The target was an RNase H family protein from Fervidobacteriaceae.

Target sequence: MKIYVDGSYNESLNLAGYAFAVVENEEIKFAQKEAMILRNGNSVTAELIGVIKALEYCQNQGIQEVTIIHDYNEIPMFAFSYRKTKNPSINSYVRKLREMRETIKVSFLKVKAHTDDRFNNYVDELSRKSIEEFLERLLKNKNNSKHSLENR

Starting minibinder sequence: MSEEEEAEEWVSNWLPKLLKELKKSGDPEEAEKVVKEARPELSKLAKKAFKNGEDIPLPLDFEQ

This is the structural model for those sequences.
């Protein structure tokens, strides 16, 4: 099974957006995106969250072996080598990733540079869209109730 | 500094950033109202997140 992952980070708002897409036979079979506010994270944290959410999907589906396709060089090092950072949030996600690897056989494959991988492009767009949709929901919840048309 | 005090300081630093971003795409007065109404729920979520060493899940549940 192949799952494409990506994470985006809005630094000004501390917002991580993540996405993953399950791909079989050159078709997207399932995709998920969401946003989170990071207390003390960065773009590295957003990438790690994408992997973790894909693996949670695998656990929920009873999938015991997966190839994670990504475009961030450091993911395999976080998954397979002993490494701590100065960032407690990153260290917490790395610990969770390693725990999940105890029950799922995970392989990592980096998307090749300078290729136009449509599934990688798809999850990149989804991860960014999760942040945009959060901001839109905040405004729509208030504007829809009172004055959304008057604010043009 | 306690975890609750850290959470409240974080919230006080984060809400001005949210306000600035919302003003770019909406009515400034509505953006201020949204931020004011979001503070109680955000403070609750931030306190829980700091106590548990976690990040803050979305969506935020602002007075449904």
């Amino acid at each position: 099974m192949k799952i494409y992952v990506d994470g985006s980070y809005n630094e000004s708002l501390n917002l991580a957006g993540y996405a993953f897409a399950v791909v079989e036979n050159e078709e997207i079979k399932f995709a998920q995106k969401e946003a989170m506010i990071l207390r003390n994270g960065n773009s590295v944290t957003a990438e790690l969250i994408g992997v973790i959410k894909a693996l949670e999907y695998c656990q929920n589906q009873g999938i015991q072996e997966v190839t994670i396709i990504h475009d961030y060089n450091e993911i395999p090092m976080f998954a397979f080598s002993y490494r701590k950072t100065k960032n407690p949030s990153i260290n917490s996600y790395v610990r969770k990733l390693r725990e999940m690897r105890e029950t799922i056989k995970v392989s990592f494959l980096k998307v090749k540079a300078h290729t136009d991988d449509r599934f990688n492009n798809y999850v990149d767009e989804l991860s960014r869209k999760s942040i945009e949709e959060f901001l839109e929901r905040l405004l729509k919840n208030k504007n829809n109730s009172k004055h959304s048309l008057e604010n043009r | 500094m306690s975890e609750e005090e850290e959470a409240e300081e974080w919230v006080s630093n984060w809400l001005p950033k949210l306000l600035k971003e919302l003003k770019k795409s909406g009515d400034p007065e509505e953006a201020e109202k949204v931020v004011k109404e979001a503070r109680p729920e955000l403070s609750k979520l931030a306190k829980k997140a700091f106590k548990n060493g976690e990040d803050i899940p979305l969506p935020l549940d602002f007075e449904q």

All structures were computed rather than measured, and every effect on binding reflects a model's judgment of the predicted interface.

The first variant changed the binder by Pro59Ala, at a loop proline that only grazed target Arg137. By the model, it was about as likely to bind as the starting design, which remained the running best. Ala59 made no steady target contact, suggesting that the proline ring had contributed little.

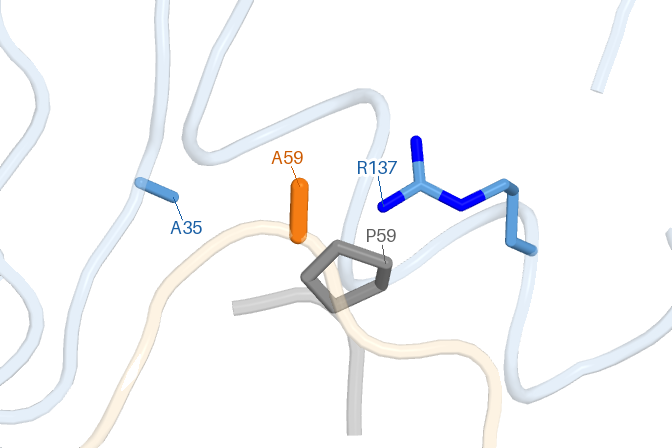
Pro59Ala with target Ala35 and Arg137, showing the old side chain in gray, the new one in orange and target residues in blue. The close-ups each come from a single predicted structure, whose polar contacts are dashed; the description keeps to bonds found in a majority of the models.

Lys17Met replaced a lysine in the binder's first helix that hydrogen-bonded to target Asn14. The predicted chance of binding hardly moved, and the change was not kept. Met17 only brushed target Ser12, Leu13 and Asn14, while binder Leu22 and Lys33 gained packing against target Leu135 and Lys142, respectively. The lost hydrogen bond was probably either dispensable or offset by these gains.

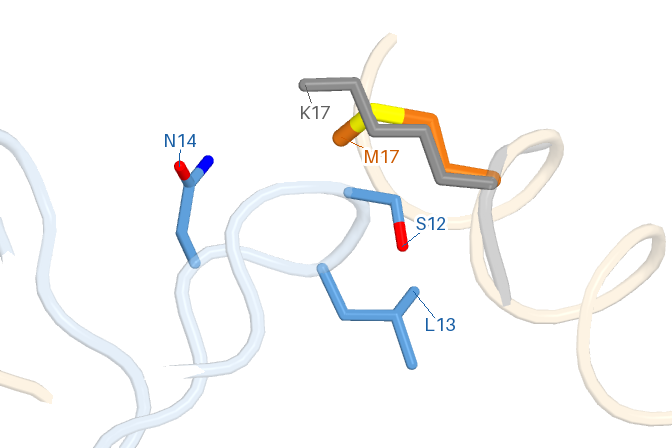
Lys17Met with target Ser12, Leu13 and Asn14.

Leu18Arg altered the next residue, which packed against target Leu13 and Leu138. The model judged this variant far less likely to bind, and it was discarded. No reliable pose emerged, so new contacts could not be assigned. A long, charged side chain was presumably a poor substitute for a leucine nestled against other nonpolar groups.

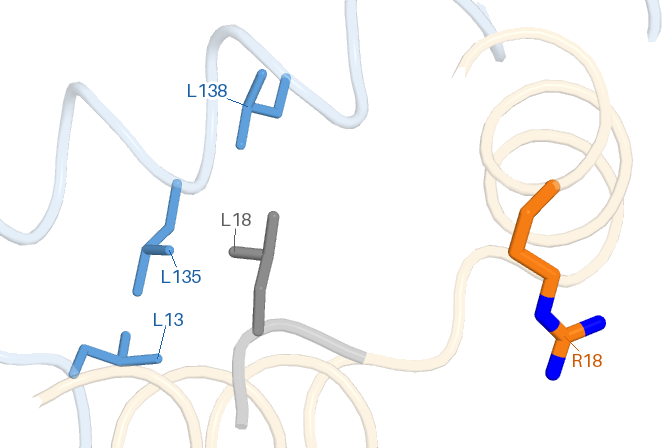
Leu18Arg, laid onto the earlier design's pose, with target Leu13, Leu135 and Leu138.

Leu60Gly and Glu63Asn were made together in the binder's C-terminal loop, where neither original residue had a steady target contact. The variant was more likely to bind, by the model, and became the running best. Gly60 lay in faint contact with target Arg152, and the backbone of Asn63 hydrogen-bonded to target Arg137. Added flexibility or the removal of a negative charge may have helped the loop settle, but the effects of the two changes could not be separated.

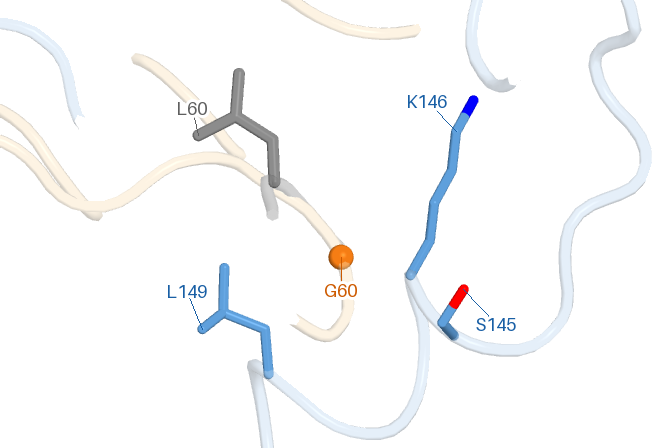
Leu60Gly, with the old binder laid onto the new pose, near target Ser145, Lys146 and Leu149.

The next variant combined Leu18Ala with Glu37Asp. Binder Leu18 packed against target Leu13 and Leu138, whereas Glu37, in the second helix, had no steady partner in the running best. Predicted binding became far less likely, and both changes were dropped. Ala18 barely reached target Leu13, and Asp37 still had no partner. The pose also shifted, and binder Leu58 lost its packing against target Ala35 and Ile37. Together with the arginine result, this suggested that position 18 needed nonpolar bulk, although a contribution from Glu37Asp could not be excluded.

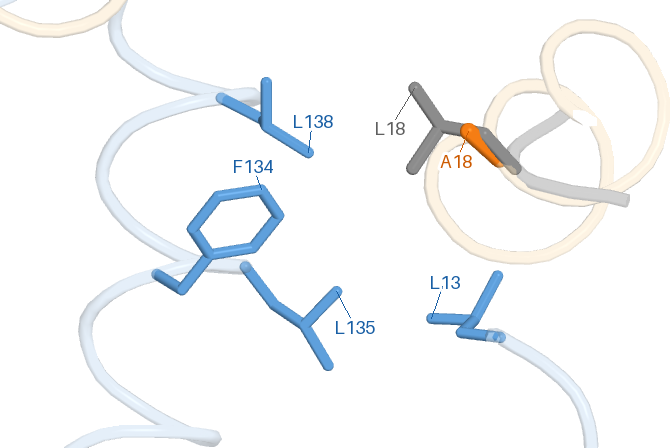
Leu18Ala with target Leu13, Phe134, Leu135 and Leu138.

Gln64Thr shortened the binder's terminal residue, which had rested against target Lys33. The model saw essentially no difference in the likelihood of binding, so the running best stood. Thr64 lightly touched target Arg137, and the backbone of binder Phe62 gained a hydrogen bond to that arginine. The chain end appeared able to exchange contacts with little consequence.

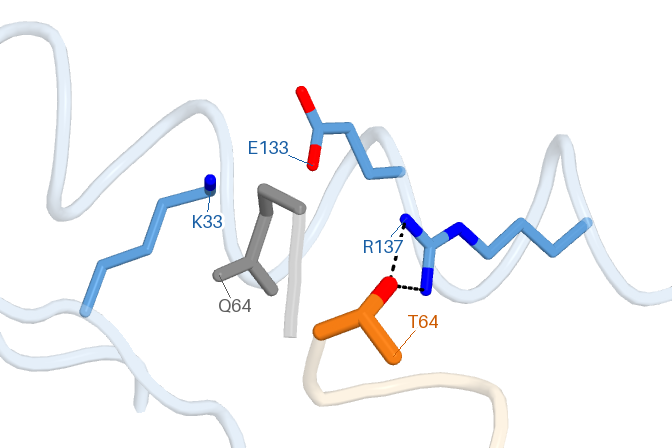
Gln64Thr with target Lys33, Glu133 and Arg137.

Ile56Asp changed a binder loop residue that formed a backbone-to-backbone hydrogen bond with target Ile37 and packed against target Ile37 and Arg39. This variant was far less likely to bind, by the model, and was rejected. It could not be placed on the target with confidence. Although aspartate might in principle have paired with the arginine, losing the nonpolar side chain and putting a charge beside the target's isoleucine probably undermined both the packing and the backbone pairing.

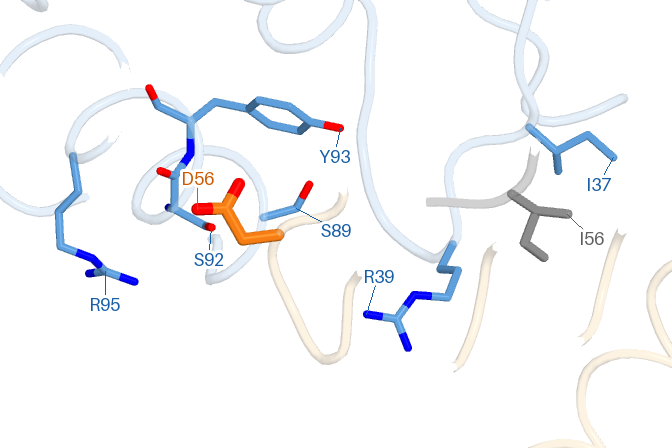
Ile56Asp, laid onto the earlier design's pose, with target residues including Ile37, Arg39 and Tyr93.

Ala49Glu introduced an acid in the binder's second helix, where alanine had just reached target Arg39. The model rated binding less likely, and alanine was retained. Glu49 did form a salt bridge with Arg39, but the pose shifted. Binder Asp55 and Pro57 gained packing against target Ser89 and Tyr93, respectively, while Asp55 lost its packing against target Leu38 and its hydrogen bond to Tyr93. The backbone hydrogen bond from binder Gly53 to Arg39 also disappeared. The new ion pair seemed to cost more in displaced contacts than it returned.

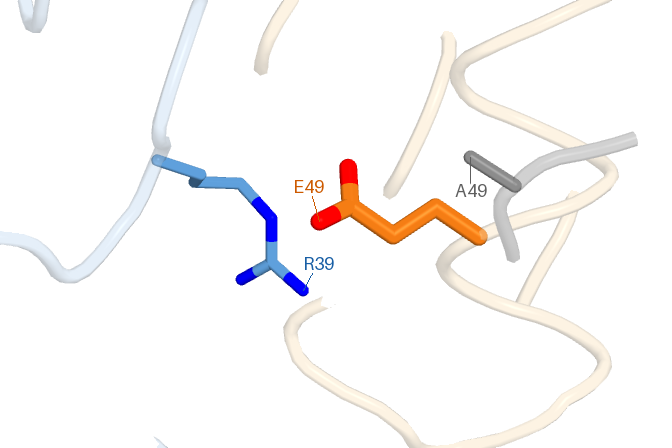
Ala49Glu with target Arg39.

Leu45Ile exchanged isomers at a position in the binder's second helix that had no steady target contact. The predicted likelihood of binding stayed about level, and the change was not adopted. Ile45 made no steady contact either. The backbone hydrogen bond between binder Gly53 and target Arg39 was lost here too, suggesting that its loss alone did not explain the Ala49Glu result.

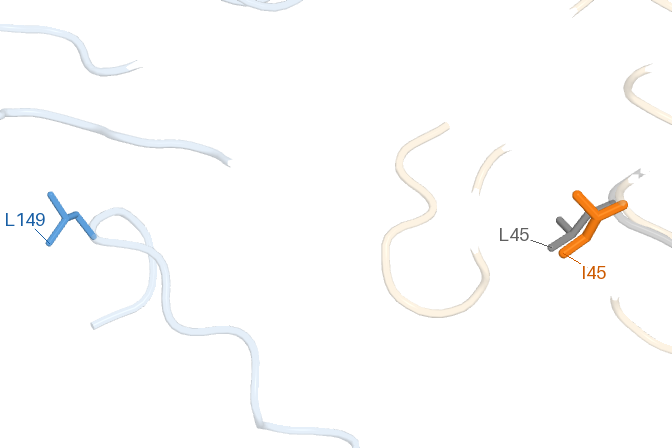
Leu45Ile with target Leu149.

Trp10Phe put a smaller aromatic ring in the binder's first helix, where tryptophan packed against target Ile37. By the model, this made binding more likely, and the variant took over as the running best. Phe10 kept the contact with Ile37 and also packed against target Arg39. The compact ring may have fitted better between the isoleucine and the nonpolar stem of the arginine.

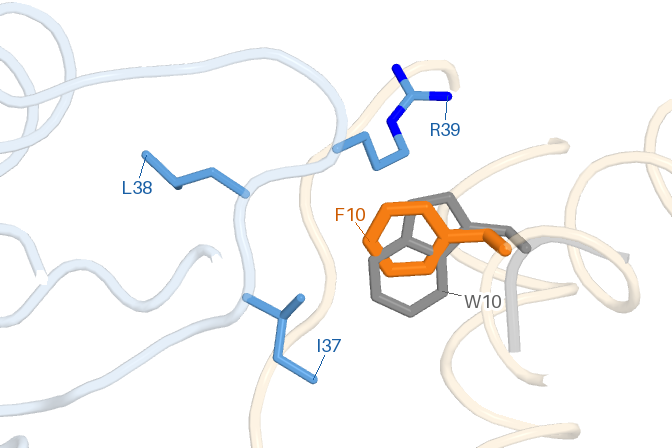
Trp10Phe with target Ile37, Leu38 and Arg39.

Gly53Glu added a side chain to the binder loop residue whose backbone hydrogen-bonded to target Arg39. The resulting variant was less likely to bind, by the model, and was set aside. Glu53 kept the same backbone bond and formed no salt bridge, so the contacts did not explain the decline. One possibility was that this loop relied on backbone angles more easily adopted by glycine.

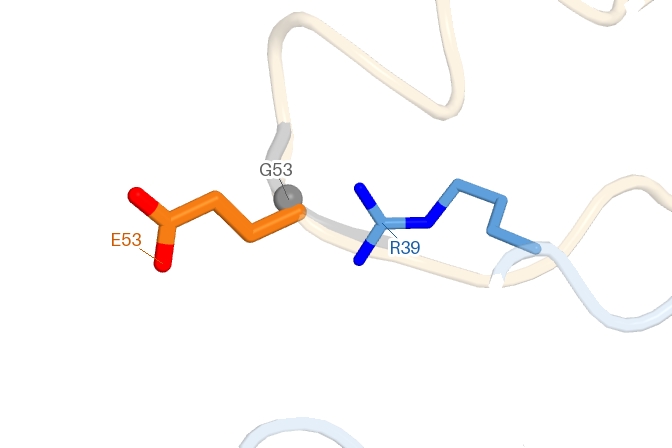
Gly53Glu with target Arg39.

Lys17Asn placed a shorter polar residue at the binder position that hydrogen-bonded to target Asn14. The model found it about as likely to bind as the running best, which was unchanged. Asn17 bonded instead to the backbone of target Ser12. As with methionine, the result implied that the particular bond made by lysine was not essential.

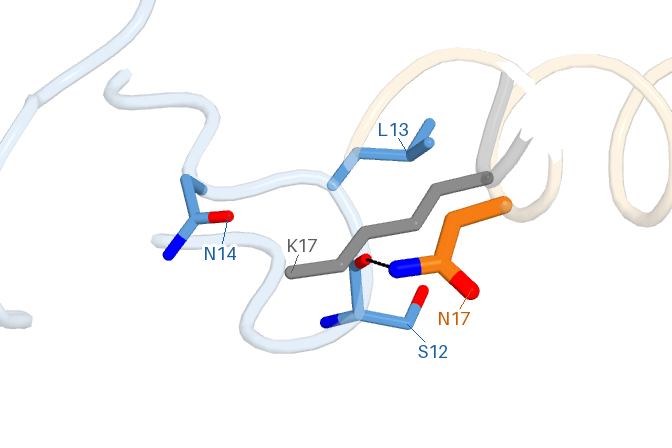
Lys17Asn with target Ser12, Leu13 and Asn14.

Trp14Tyr replaced a tryptophan in the binder's first helix that hydrogen-bonded to the backbone of target Leu13 and packed against target Ile37 and Phe134. Binding was predicted to be more likely, making this variant the new running best. Tyr14 preserved the hydrogen bond and packed against Leu13 and Ile37. Elsewhere, binder Leu58 gained a backbone-to-backbone hydrogen bond with target Ala35, and the backbone of binder Gly60 bonded to target Arg137. Binder Ile56 and Phe62 lost their packing against target Arg39 and Arg137, respectively. Tyrosine offered a hydrogen-bond donor on a smaller ring, which may have let the binder's loop lie closer along the target strand.

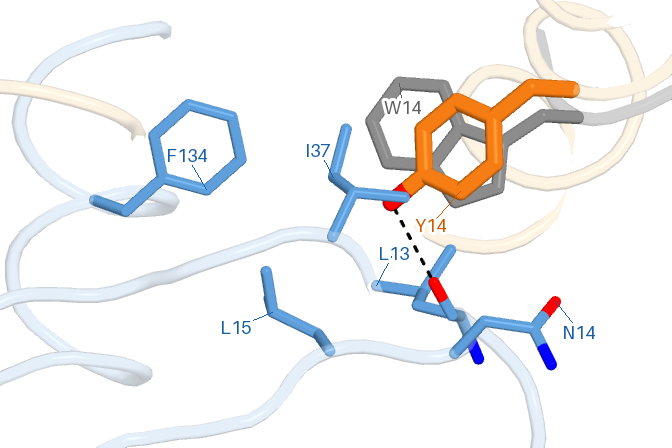
Trp14Tyr with target Leu13, Asn14, Leu15, Ile37 and Phe134.

Glu54Leu and Leu58Val were introduced together in the binder's C-terminal loop. Glu54 only skimmed target Arg39, while Leu58 paired its backbone with target Ala35 and packed against target Ala35, Met36, Ile37 and Phe134. The model considered the variant far less likely to bind, and neither change was carried forward. Both new residues kept their predecessors' partners, leaving the large drop unexplained by the contacts. Valine may have filled its site less completely, or leucine may have been unsuitable near the arginine, but neither change was tested alone.

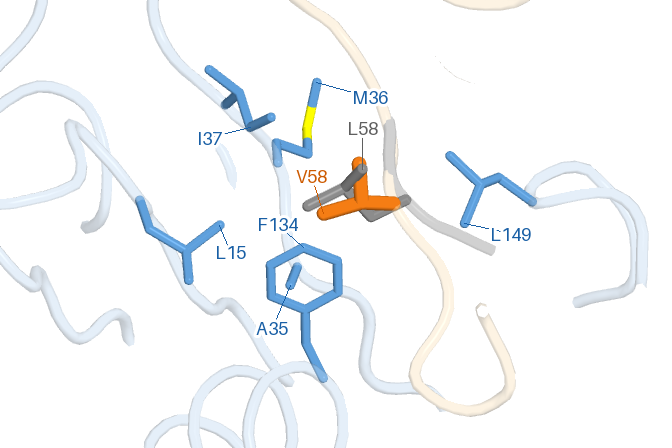
Leu58Val with target residues including Ala35, Met36, Ile37 and Phe134.

Gly26His was paired with Val34Thr. Gly26, in the loop between the binder's helices, had no steady target contact, and Val34, in the second helix, packed against target Leu138. The chance of binding was much the same by the model, and the running best was retained. His26 packed against target Leu139, while Thr34 maintained the contact with Leu138. The added contact brought no evident net benefit in this combination.

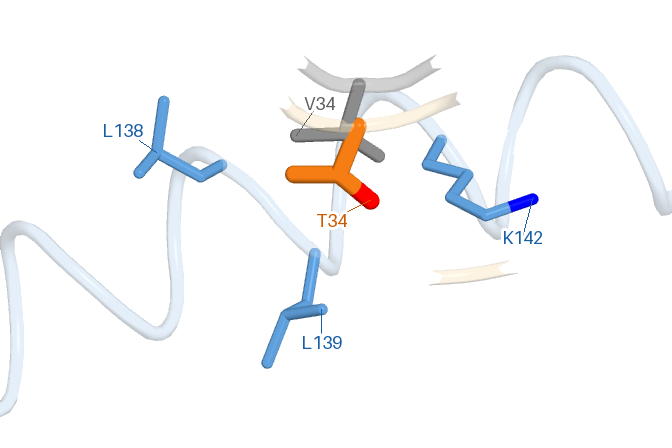
Val34Thr, from the variant also carrying Gly26His, with target Leu138, Leu139 and Lys142.

Val34Thr was then made alone, again replacing the binder valine that lay against target Leu138. It left the predicted likelihood of binding about where it had been and was not kept. Thr34 packed against Leu138 and also hydrogen-bonded to its backbone. Threonine's similar shape probably preserved the fit, with the new bond perhaps balancing the cost of a more polar side chain.

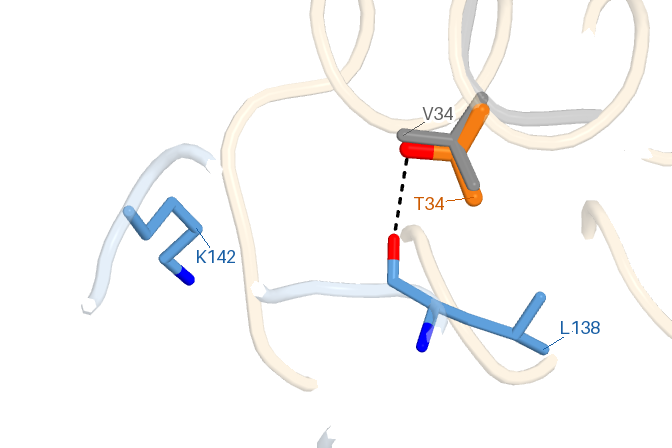
Val34Thr with target Leu138 and Lys142.

Lys44Arg swapped basic residues in the binder's second helix, at a position without steady target contacts. The model rated the variant about equally likely to bind, so lysine stayed. Arg44 did not engage the target either, and retaining the charge probably left little to distinguish the two designs.

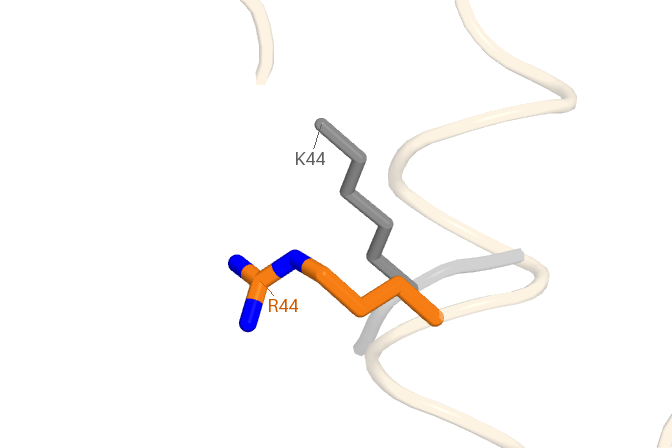
Lys44Arg, with no target residue close enough to be drawn.

Lys17Met was revisited in the updated running best, where binder Lys17 still hydrogen-bonded to target Asn14. By the model, binding was neither appreciably more nor less likely, and the change was not retained. This time Met17 packed against target Leu13. Across these variants, position 17 appeared to tolerate charged, neutral polar and nonpolar side chains.

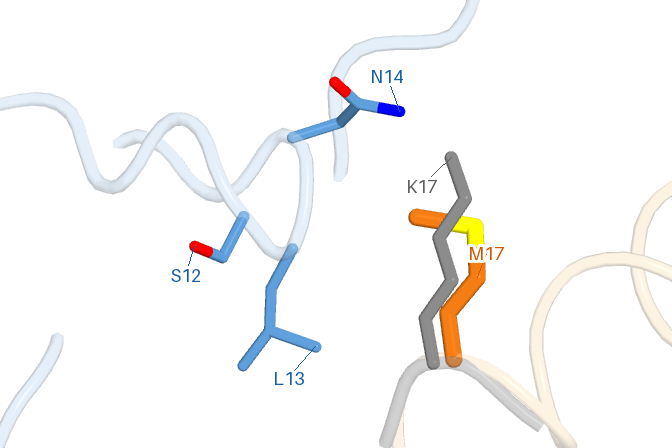
Lys17Met with target Ser12, Leu13 and Asn14.

The best design overall carried Trp10Phe, Trp14Tyr, Leu60Gly and Glu63Asn. Its interface was predicted with confidence, and it was far more likely to bind than the starting design, by the model.

Final minibinder sequence: MSEEEEAEEFVSNYLPKLLKELKKSGDPEEAEKVVKEARPELSKLAKKAFKNGEDIPLPGDFNQ

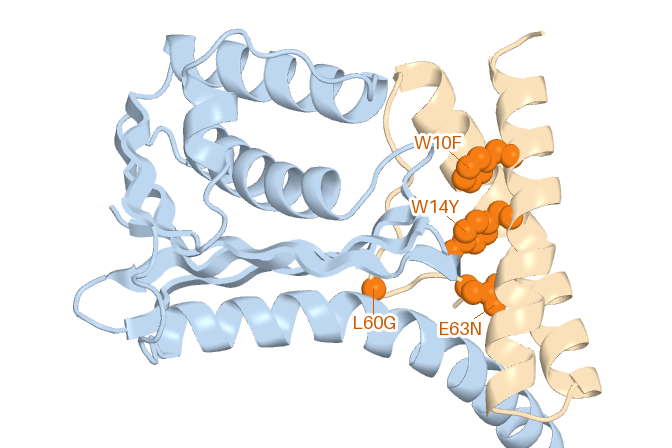
The whole final complex, with the target in pale blue, the binder in pale orange and side chains that differ from the start as orange spheres.

The predictions favored a binder that covered the target's nonpolar surface around Leu13, Ile37, Phe134 and Leu138. In the binder's first helix, this meant aromatic rings smaller than tryptophan: phenylalanine at position 10 against target Ile37 and Arg39, and tyrosine at position 14, which also bonded to the backbone of target Leu13. Position 18 appeared to need a sizeable nonpolar residue such as leucine, against target Leu13 and Leu138.

In the C-terminal loop, the favored arrangement had binder Ile56 and Leu58 pairing their backbones with target Ile37 and Ala35 while supplying nonpolar packing. Binder Asp55 hydrogen-bonded to target Tyr93 and the backbone of target Arg39, and binder Phe50 and Phe62 added aromatic packing, although these three positions were not varied. Gly60 and Asn63 were favored as a pair, whereas binder positions 17, 34, 44, 45, 59 and 64 tolerated the replacements tried.

The predictions argued against arginine at binder position 18, aspartate at 56 and glutamate at 49 or 53, even where a salt bridge to target Arg39 formed. They also counseled caution about shrinking Leu18 or Leu58, although that evidence came only from variants with a second change.